# Side-chain changes in a minibinder against a Flavobacterium sigma factor sensor

The target is a sensor of an ECF-type sigma factor from an unclassified Flavobacterium, possibly just one domain of the protein.

Target sequence: MKQMLTFCILYFCTQIAFAQERGNHDQIHALKITHLSSELNLTAKEAEKFWPLYTTYSEKMHALRNNPTARYIKNTDMETIEKLQEKEASEALRKLINYETEYFSLRTNFLEDVQKVLSAKKIIQLKKAEDDFNRKLLKQYRDKK

Starting binder, 89 residues: PSPEAIRLMEQIAALRPRLGTAIVLMHRYVDDKPLSTKLARALAENNEAFQLLDSGKATEKDMKKIRKLLKETRRILDKAEKAIAKARA

Predicted structure:
Amino acid sequence: MKQMLTFCILYFCTQIAFAQERGNHDQIHALKITHLSSELNLTAKEAEKFWPLYTTYSEKMHALRNNPTARYIKNTDMETIEKLQEKEASEALRKLINYETEYFSLRTNFLEDVQKVLSAKKIIQLKKAEDDFNRKLLKQYRDKK
Amino acid sequence: PSPEAIRLMEQIAALRPRLGTAIVLMHRYVDDKPLSTKLARALAENNEAFQLLDSGKATEKDMKKIRKLLKETRRILDKAEKAIAKARA
């Protein structure tokens, strides 16, 4: 009974944390769209084709970063890694390679798709605006906390 | 810019976060491509209007077109926000 209640509480708490992370992602995503739109000077025709591509890419990238493999590497300390048996380390490496391959594929597929909609100059401007947003977001996060 | 141009620029600035949020949430919860297209186009058109107003070169004819754009933008937003609320209920 007490172990069952403890498990239910832990499970419920993890579901709440997951829901909060999704909400924060949507808020950051909306802020980024606002920032990029003001920086890129997209025409209405460019915007109608670009934003579906960008929002799809952003959702896929968010899902990838929250993949169990990515979370394991990020959250596992060095002491734990040093104690892995070589077979366990080899399996973790295989999963990491798969993650890195998927990450690269998402990025290159997005760039290939967006080249059909935007000029090369606008795509470089997109990269610059994203970097500027990430720097601004990091600063704002530190200043508020 | 003239006082009326500044007032219109403030209205556009207030709509911009709503447009960004609606684009994200329509994509996530509703998947209504025609409405999402209208939101994307509205965001671009509002940014172009802001730049024209900020230039100080907006004519009265331009301002009349911009007021019409803002009215349409609010209509599109109201529709999207209702659809999002219904999908999340």
């Amino acid at each position: 009974m007490k172990q069952m209640l403890t498990f239910c509480i832990l499970y419920f708490c993890t579901q709440i944390a997951f829901a909060q992370e999704r909400g924060n992602h949507d808020q950051i995503h909306a802020l980024k769209i606002t920032h990029l739109s003001s920086e890129l000077n997209l025409t209405a025709k460019e915007a109608e084709k670009f934003w579906p591509l960008y929002t799809t890419y952003s959702e896929k990238m968010h899902a990838l970063r929250n993949n169990p493999t990515a979370r394991y590497i990020k959250n596992t300390d060095m002491e734990t890694i040093e104690k892995l048996q070589e077979k366990e380390a080899s399996e973790a490496l295989r999963k990491l390679i798969n993650y890195e391959t998927e990450y690269f594929s998402l990025r290159t597929n997005f760039l290939e798709d967006v080249q059909k909609v935007l000029s090369a100059k606008k795509i470089i401007q997109l990269k610059k605006a994203e970097d500027d947003f990430n720097r601004k977001l990091l600063k704002q996060y530190r200043d508020k906390k | 810019p003239s006082p009326e141009a500044i007032r219109l620029m403030e209205q556009i600035a207030a709509l911009r976060p709503r447009l960004g949020t609606a684009i994200v949430l329509m994509h996530r919860y509703v998947d209504d491509k025609p409405l999402s297209t209208k939101l994307a186009r509205a965001l671009a058109e509002n940014n172009e209007a802001f730049q024209l107003l900020d230039s100080g070169k907006a004519t009265e004819k331009d301002m009349k077109k911009i007021r019409k754009l803002l009215k349409e933008t609010r209509r599109i937003l109201d529709k999207a926000e209702k659809a999002i609320a219904k999908a999340r209920a």

The site is mostly helical, running from target Asp26 to Thr56 with a loop at Leu40 to Thr43. Binder helix 1 lies against target Asp26, His29, Ala30, Ile33, Thr34, Thr55 and Thr56, while helix 2 meets Ser37, Asn41, Ala44, Glu48 and Trp51. Every structure here is computed, and the binding verdicts come from those modelled interfaces rather than from measurements.

Each mutant makes one change to the parent sequence, meaning the best design so far.

## H27R

Predicted binding after H27R is reduced. Binder His27 on helix 1 touches target Thr55 and Thr56 and hydrogen-bonds to Thr55. Arginine still touches Thr55 but bonds to Thr56 instead. A compact ring may suit these two threonines better than a long, charged chain. His27 stays.

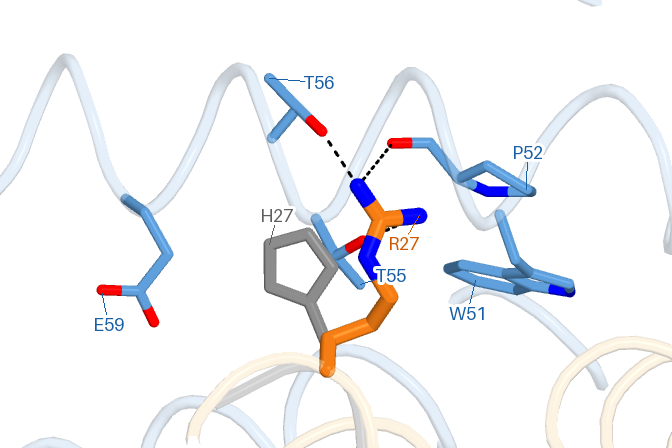
H27R near target Pro52, Thr55 and Thr56, with the old side chain gray, the new one orange and target residues blue. These views use one predicted model apiece and draw its polar contacts as dashes; some don't hold up in repeat predictions, and the text doesn't count them.

## R41K

The predicted effect of R41K on binding, judged against the parent sequence, is a large reduction. Binder Arg41 on helix 2 touches target Ala44 and forms a salt bridge with Glu48. Lysine keeps the bridge but loses the alanine contact, while a backbone hydrogen bond appears between binder Arg16 and target Thr34. Positive charge alone seems insufficient, so Arg41 stays.

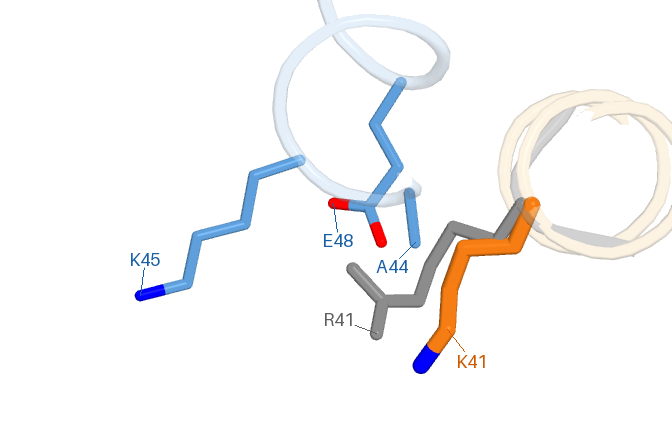
R41K beside target Ala44, Lys45 and Glu48.

## R41I

With R41I in place, the binder is predicted to fall far below the parent sequence. Isoleucine touches target Glu48 but cannot form a salt bridge, and it also misses target Ala44. Both replacements lose that contact, which suggests that arginine's reach and broad guanidinium group matter here.

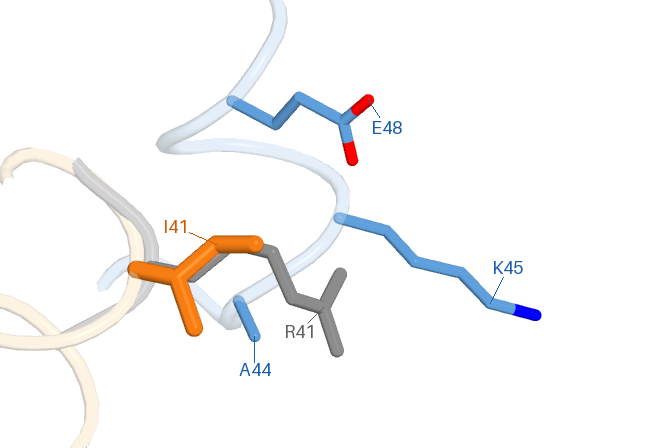
R41I beside target Ala44, Lys45 and Glu48.

## A44M

Modelled binding after A44M is sharply reduced. Binder Ala44 on helix 2 sits against the target's own Ala44, just past the loop. With methionine, the complex cannot be placed reliably, so there are no new contacts to read. The likely problem is lack of room, and alanine stays.

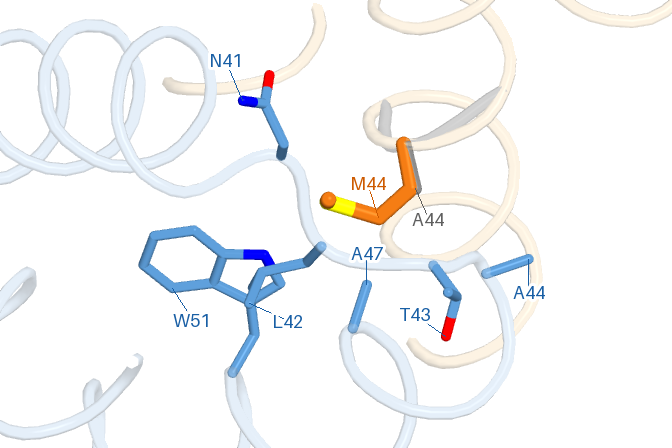
A44M laid onto the earlier design's pose, near target Leu42, Ala44, Ala47 and Trp51.

## L43S

The predicted effect of L43S is neutral. Binder Leu43 on helix 2 rests against target Ser37 and Trp51, whereas serine only hydrogen-bonds to Ser37. Elsewhere, binder Val24, Tyr29 and Ala40 gain contacts with target Ile33, Asp26 and Ala47, respectively, and binder Arg16 leaves target Thr34. The gains may offset the losses, and the parent keeps leucine.

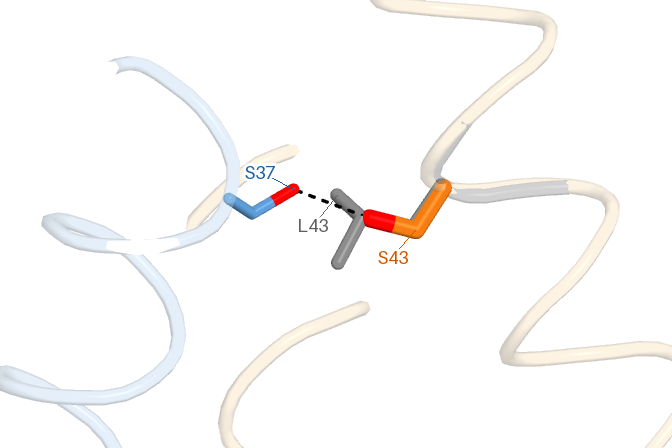
L43S beside target Ser37, with the old binder laid onto the new pose.

## L43Y

With L43Y, the binder is expected to underperform the parent sequence by a wide margin. The leucine's contacts with target Ser37 and Trp51 give way to a model with no dependable binding arrangement. Since serine is tolerated, this space probably accepts a smaller side chain but not a bulky ring.

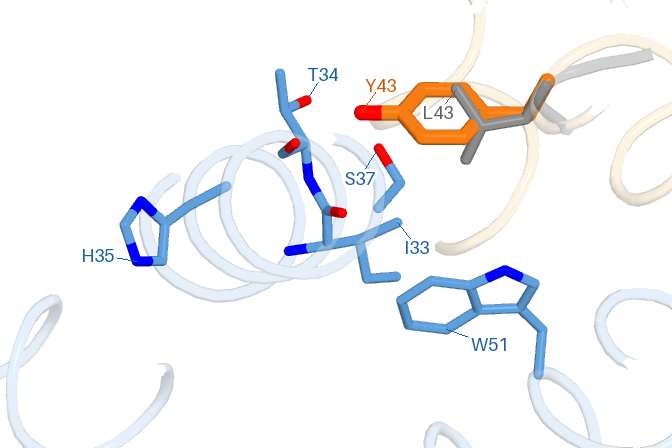
L43Y laid onto the earlier design's pose, near target Ile33, Ser37 and Trp51.

## R28K

Predicted binding after R28K is improved. Binder Arg28 on helix 1 lies against target Arg22, putting two positive charges together. Lysine instead forms a salt bridge with target Asp26, and the contact with target Ile33 passes from binder Ile23 to Val24. Trading repulsion for attraction plausibly explains the gain. This mutant becomes the parent sequence.

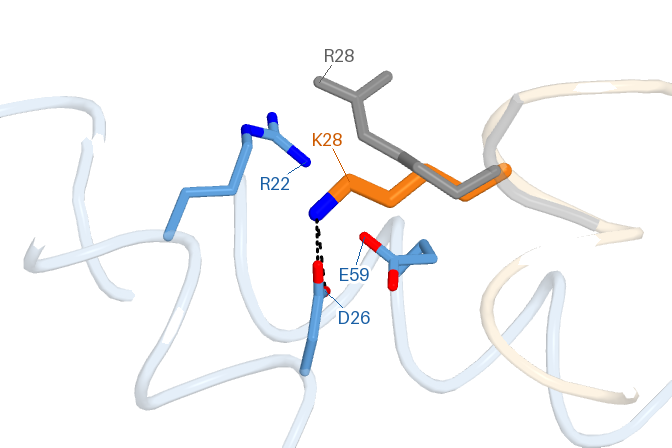
R28K among target Arg22, Asp26 and Glu59.

## I23W

Judged against the new parent sequence, the predicted effect of I23W is an improvement. Binder Ile23 on helix 1 only grazes target Ile33 and Thr55. Tryptophan spreads across Ile33, Trp51, Pro52 and Thr55 and hydrogen-bonds to Thr55. Its indole seems well suited to a broad, largely nonpolar patch with a hydroxyl at the edge.

The neighbors adjust too. Binder His27 gains a contact with target Pro52 and moves its hydrogen bond from Thr55 to Thr56. Binder Tyr29 bonds to target Asp26, which binder Val24 leaves. The parent sequence now carries R28K and I23W.

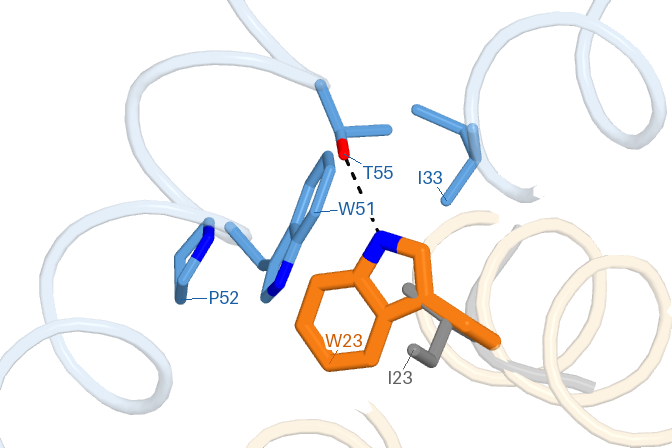
I23W against target Ile33, Trp51, Pro52 and Thr55, with the old binder laid onto the new pose.

## A44E

With A44E in place, the binder is predicted to do much worse than the parent sequence. Binder Ala44 now nestles against target Leu42, and glutamate leaves the docking uncertain. Burying a charge there could be costly, but methionine's similar result makes size the simpler explanation. Alanine stays.

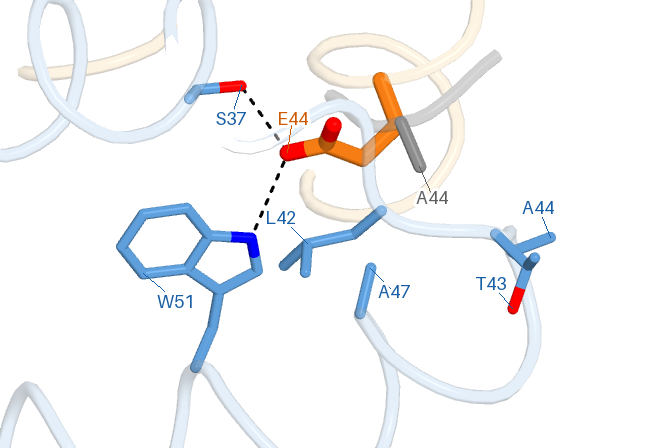
A44E near target Leu42, Thr43, Ala44 and Trp51.

## P17L

Predicted binding after P17L is essentially unchanged. Binder Pro17 on helix 1 just brushes target Thr34. Leucine reaches target Gln15, Ala30 and Leu31, while binder Asn47 loses its hydrogen bond to the backbone of target Leu40. Extra contact evidently need not give a net gain, and the change is not kept.

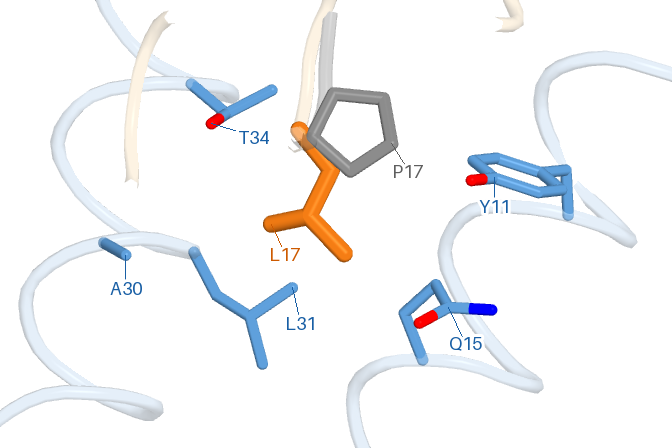
P17L near target Gln15, Ala30, Leu31 and Thr34.

## W23M

The computed effect of W23M on binding is a large reduction. Methionine still touches target Ile33 and Trp51 but gives up tryptophan's contacts with Pro52 and Thr55, including the hydrogen bond. Among other shifts, binder His27 loses its Pro52 contact and its bond to target Thr56. A flexible hydrophobic chain apparently cannot replace the broad ring, so Trp23 stays.

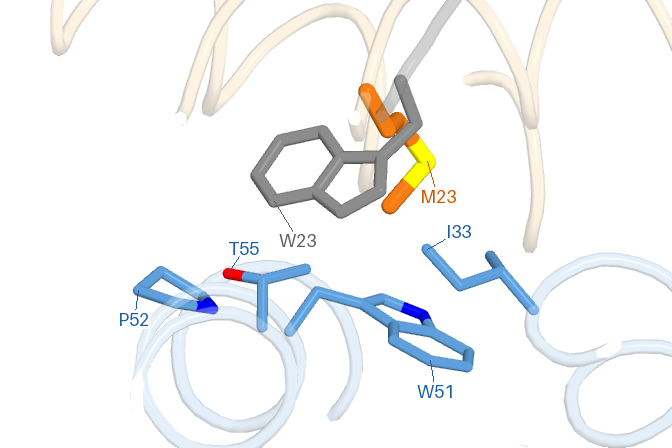
W23M against target Ile33, Trp51, Pro52 and Thr55.

## A40Y

With A40Y, the binder is expected to trail far behind the parent sequence. Binder Ala40 on helix 2 lies directly against target Trp51, and the tyrosine mutant has no trustworthy placement on the target. A methyl group probably allows a close approach that a second ring would block. Ala40 stays.

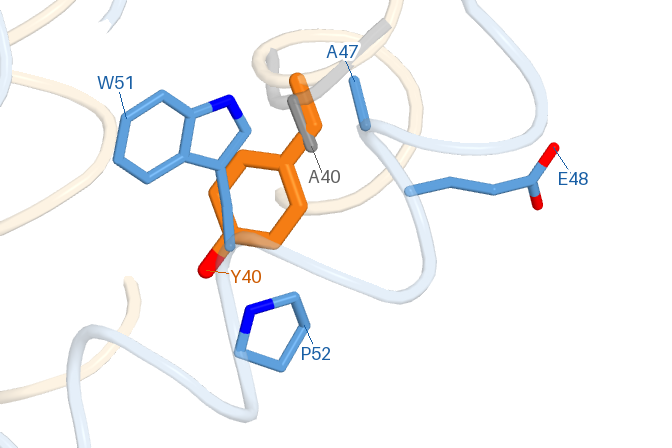
A40Y laid onto the earlier design's pose, near target Ala47, Glu48, Trp51 and Pro52.

## R16Q

Modelled binding after R16Q is about the same. Binder Arg16 on helix 1 has a backbone hydrogen bond with target Thr34. Glutamine touches Thr34 and bonds to target Ser37, while binder Tyr29 and Ala44 lose their links to target Asp26 and Leu42. The charge looks dispensable, but the parent keeps arginine.

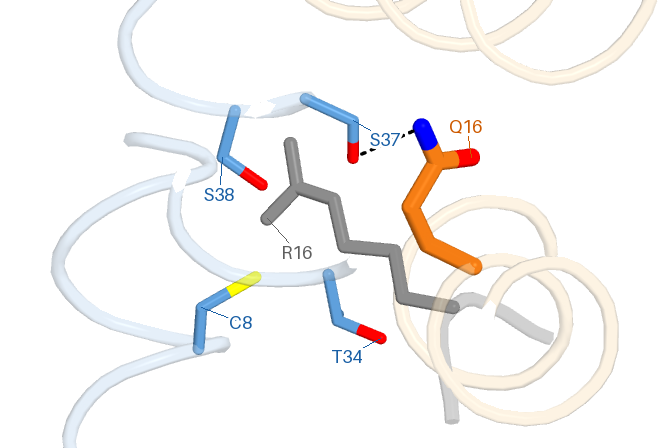
R16Q near target Thr34, Ser37 and Ser38.

## N47L

The predicted effect of N47L, relative to the parent sequence, is a reduction. Binder Asn47 on helix 2 touches target Ser38 and hydrogen-bonds to Asn41 and the Leu40 backbone. Leucine touches Ser38 and Asn41 but makes neither bond. Binder Arg16 and Gln51 gain bonds to these two residues, while binder Tyr29 and Ala44 lose their contacts. This polar loop edge seems to prefer a polar partner, and Asn47 stays.

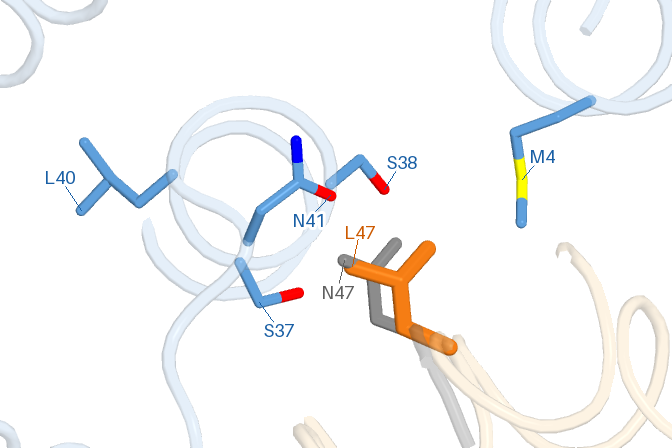
N47L beside target Ser37, Ser38, Leu40 and Asn41.

## W23V

With W23V in place, the binder is predicted to underperform the parent sequence. Valine retains only target Ile33 from tryptophan's four partners, and binder His27 leaves target Pro52 and bonds to Thr55 again. Lost coverage probably accounts for the drop, although the contacts don't explain why it is milder than with methionine. Trp23 stays.

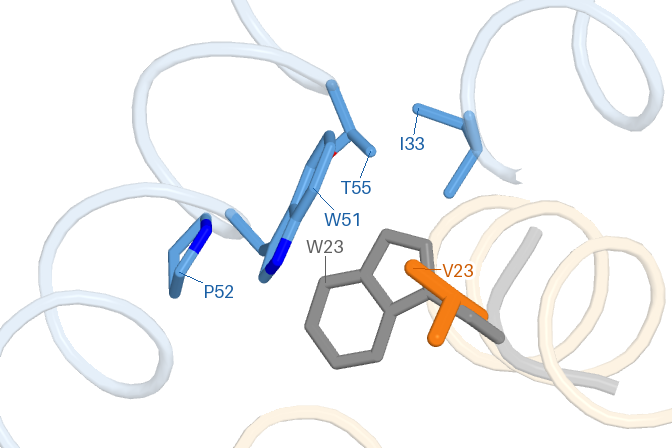
W23V near target Ile33, Trp51, Pro52 and Thr55.

## I6D

Predicted binding after I6D is effectively unchanged. Binder position 6, early in helix 1, makes no consistent target contact as either isoleucine or aspartate. That probably explains why so different a side chain matters so little. The change is not kept.

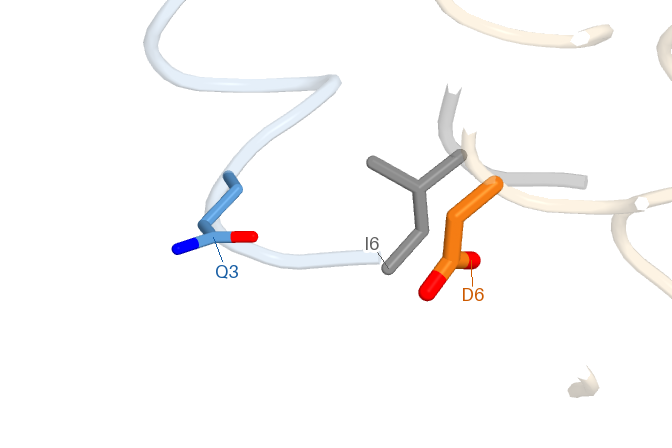
I6D with target Gln3.

## A44W

The predicted effect of A44W is a steep reduction in binding. Where binder Ala44 fits against target Leu42, tryptophan yields no convincing bound arrangement. Flexible, acidic and aromatic replacements all fare similarly, pointing to their shared extra bulk. Alanine stays.

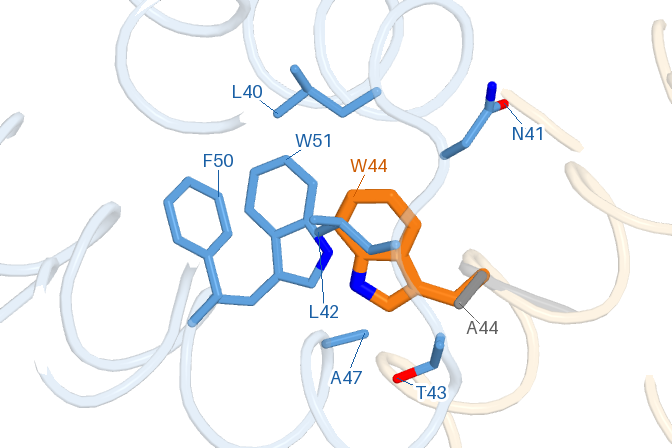
A44W laid onto the earlier design's pose, near target Leu42, Ala47, Phe50 and Trp51.

## R16I

With R16I, the binder is predicted to roughly match the parent sequence. Isoleucine only skims target Thr34 and Ser37, without the earlier backbone hydrogen bond. Binder Asn47 and Gln51 gain bonds to target Ser37 and Asn41, while contacts with target Ile33 and Leu42 are lost. Position 16 appears permissive, and the parent is unchanged.

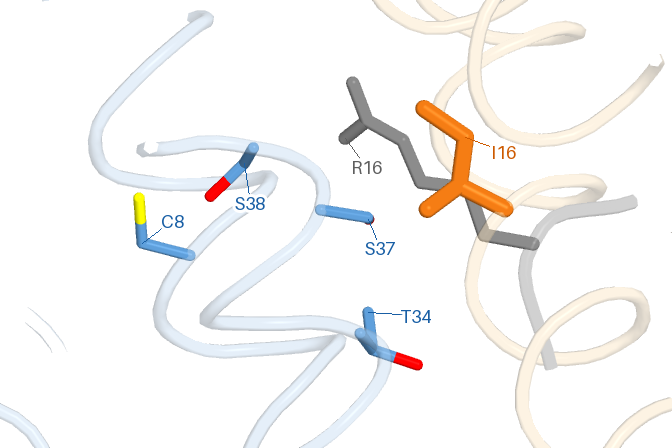
R16I near target Thr34, Ser37 and Ser38.

## N47D

Computed binding after N47D is about level with the parent sequence. Aspartate gives up asparagine's bonds to target Leu40 and Asn41 but bonds to Ser37 and the Ser38 backbone. Among other shifts, binder Gln51 takes over the Asn41 bond. Set beside leucine, this suggests that hydrogen bonding matters here more than the exact partner. Asn47 stays.

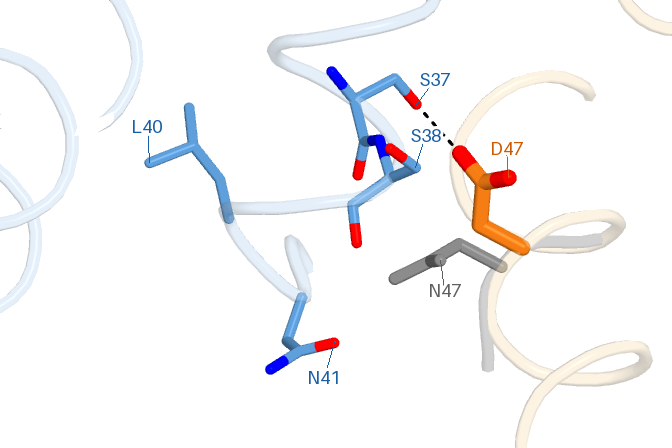
N47D beside target Ser37, Ser38, Leu40 and Asn41.

## The resulting design

The best design combines R28K and I23W. It is predicted to bind far better than the starting binder, with a confidently modelled interface.

Final sequence: PSPEAIRLMEQIAALRPRLGTAWVLMHKYVDDKPLSTKLARALAENNEAFQLLDSGKATEKDMKKIRKLLKETRRILDKAEKAIAKARA

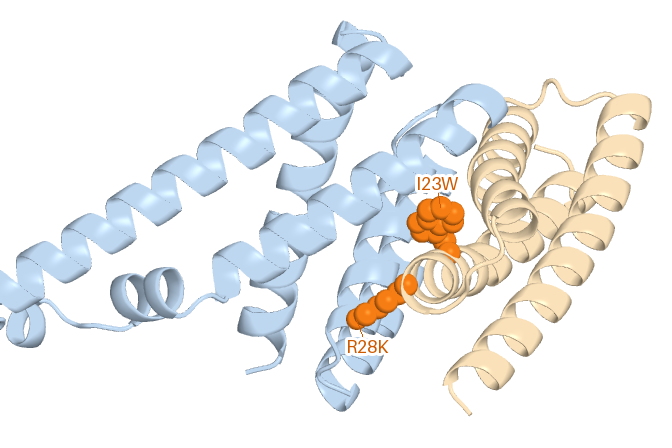
The whole final complex, with the target pale blue, the binder pale orange and side chains that differ from the start as orange spheres.

## What this target wants from a binder

On helix 1, the predictions favor tryptophan at 23, covering target Ile33, Trp51, Pro52 and Thr55, over any smaller hydrophobic residue tried. They prefer histidine to arginine at 27, beside the target's two threonines. At 28 they favor lysine, which pairs with target Asp26, over an arginine that sits near target Arg22. Binder Val24, Leu25 and Tyr29 also make contacts but are untested.

On helix 2, the predictions favor arginine at 41, reaching both target Glu48 and Ala44, and a small hydrogen-bonding residue such as asparagine or aspartate at 47. They favor alanine at 40 and 44, against target Trp51 and Leu42, and accept leucine or serine at 43.

Binder positions 6, 16 and 17 tolerate the changes tried without a predicted gain. The main things to avoid are added bulk at 40, 43 and 44, and replacing Arg41 or Trp23.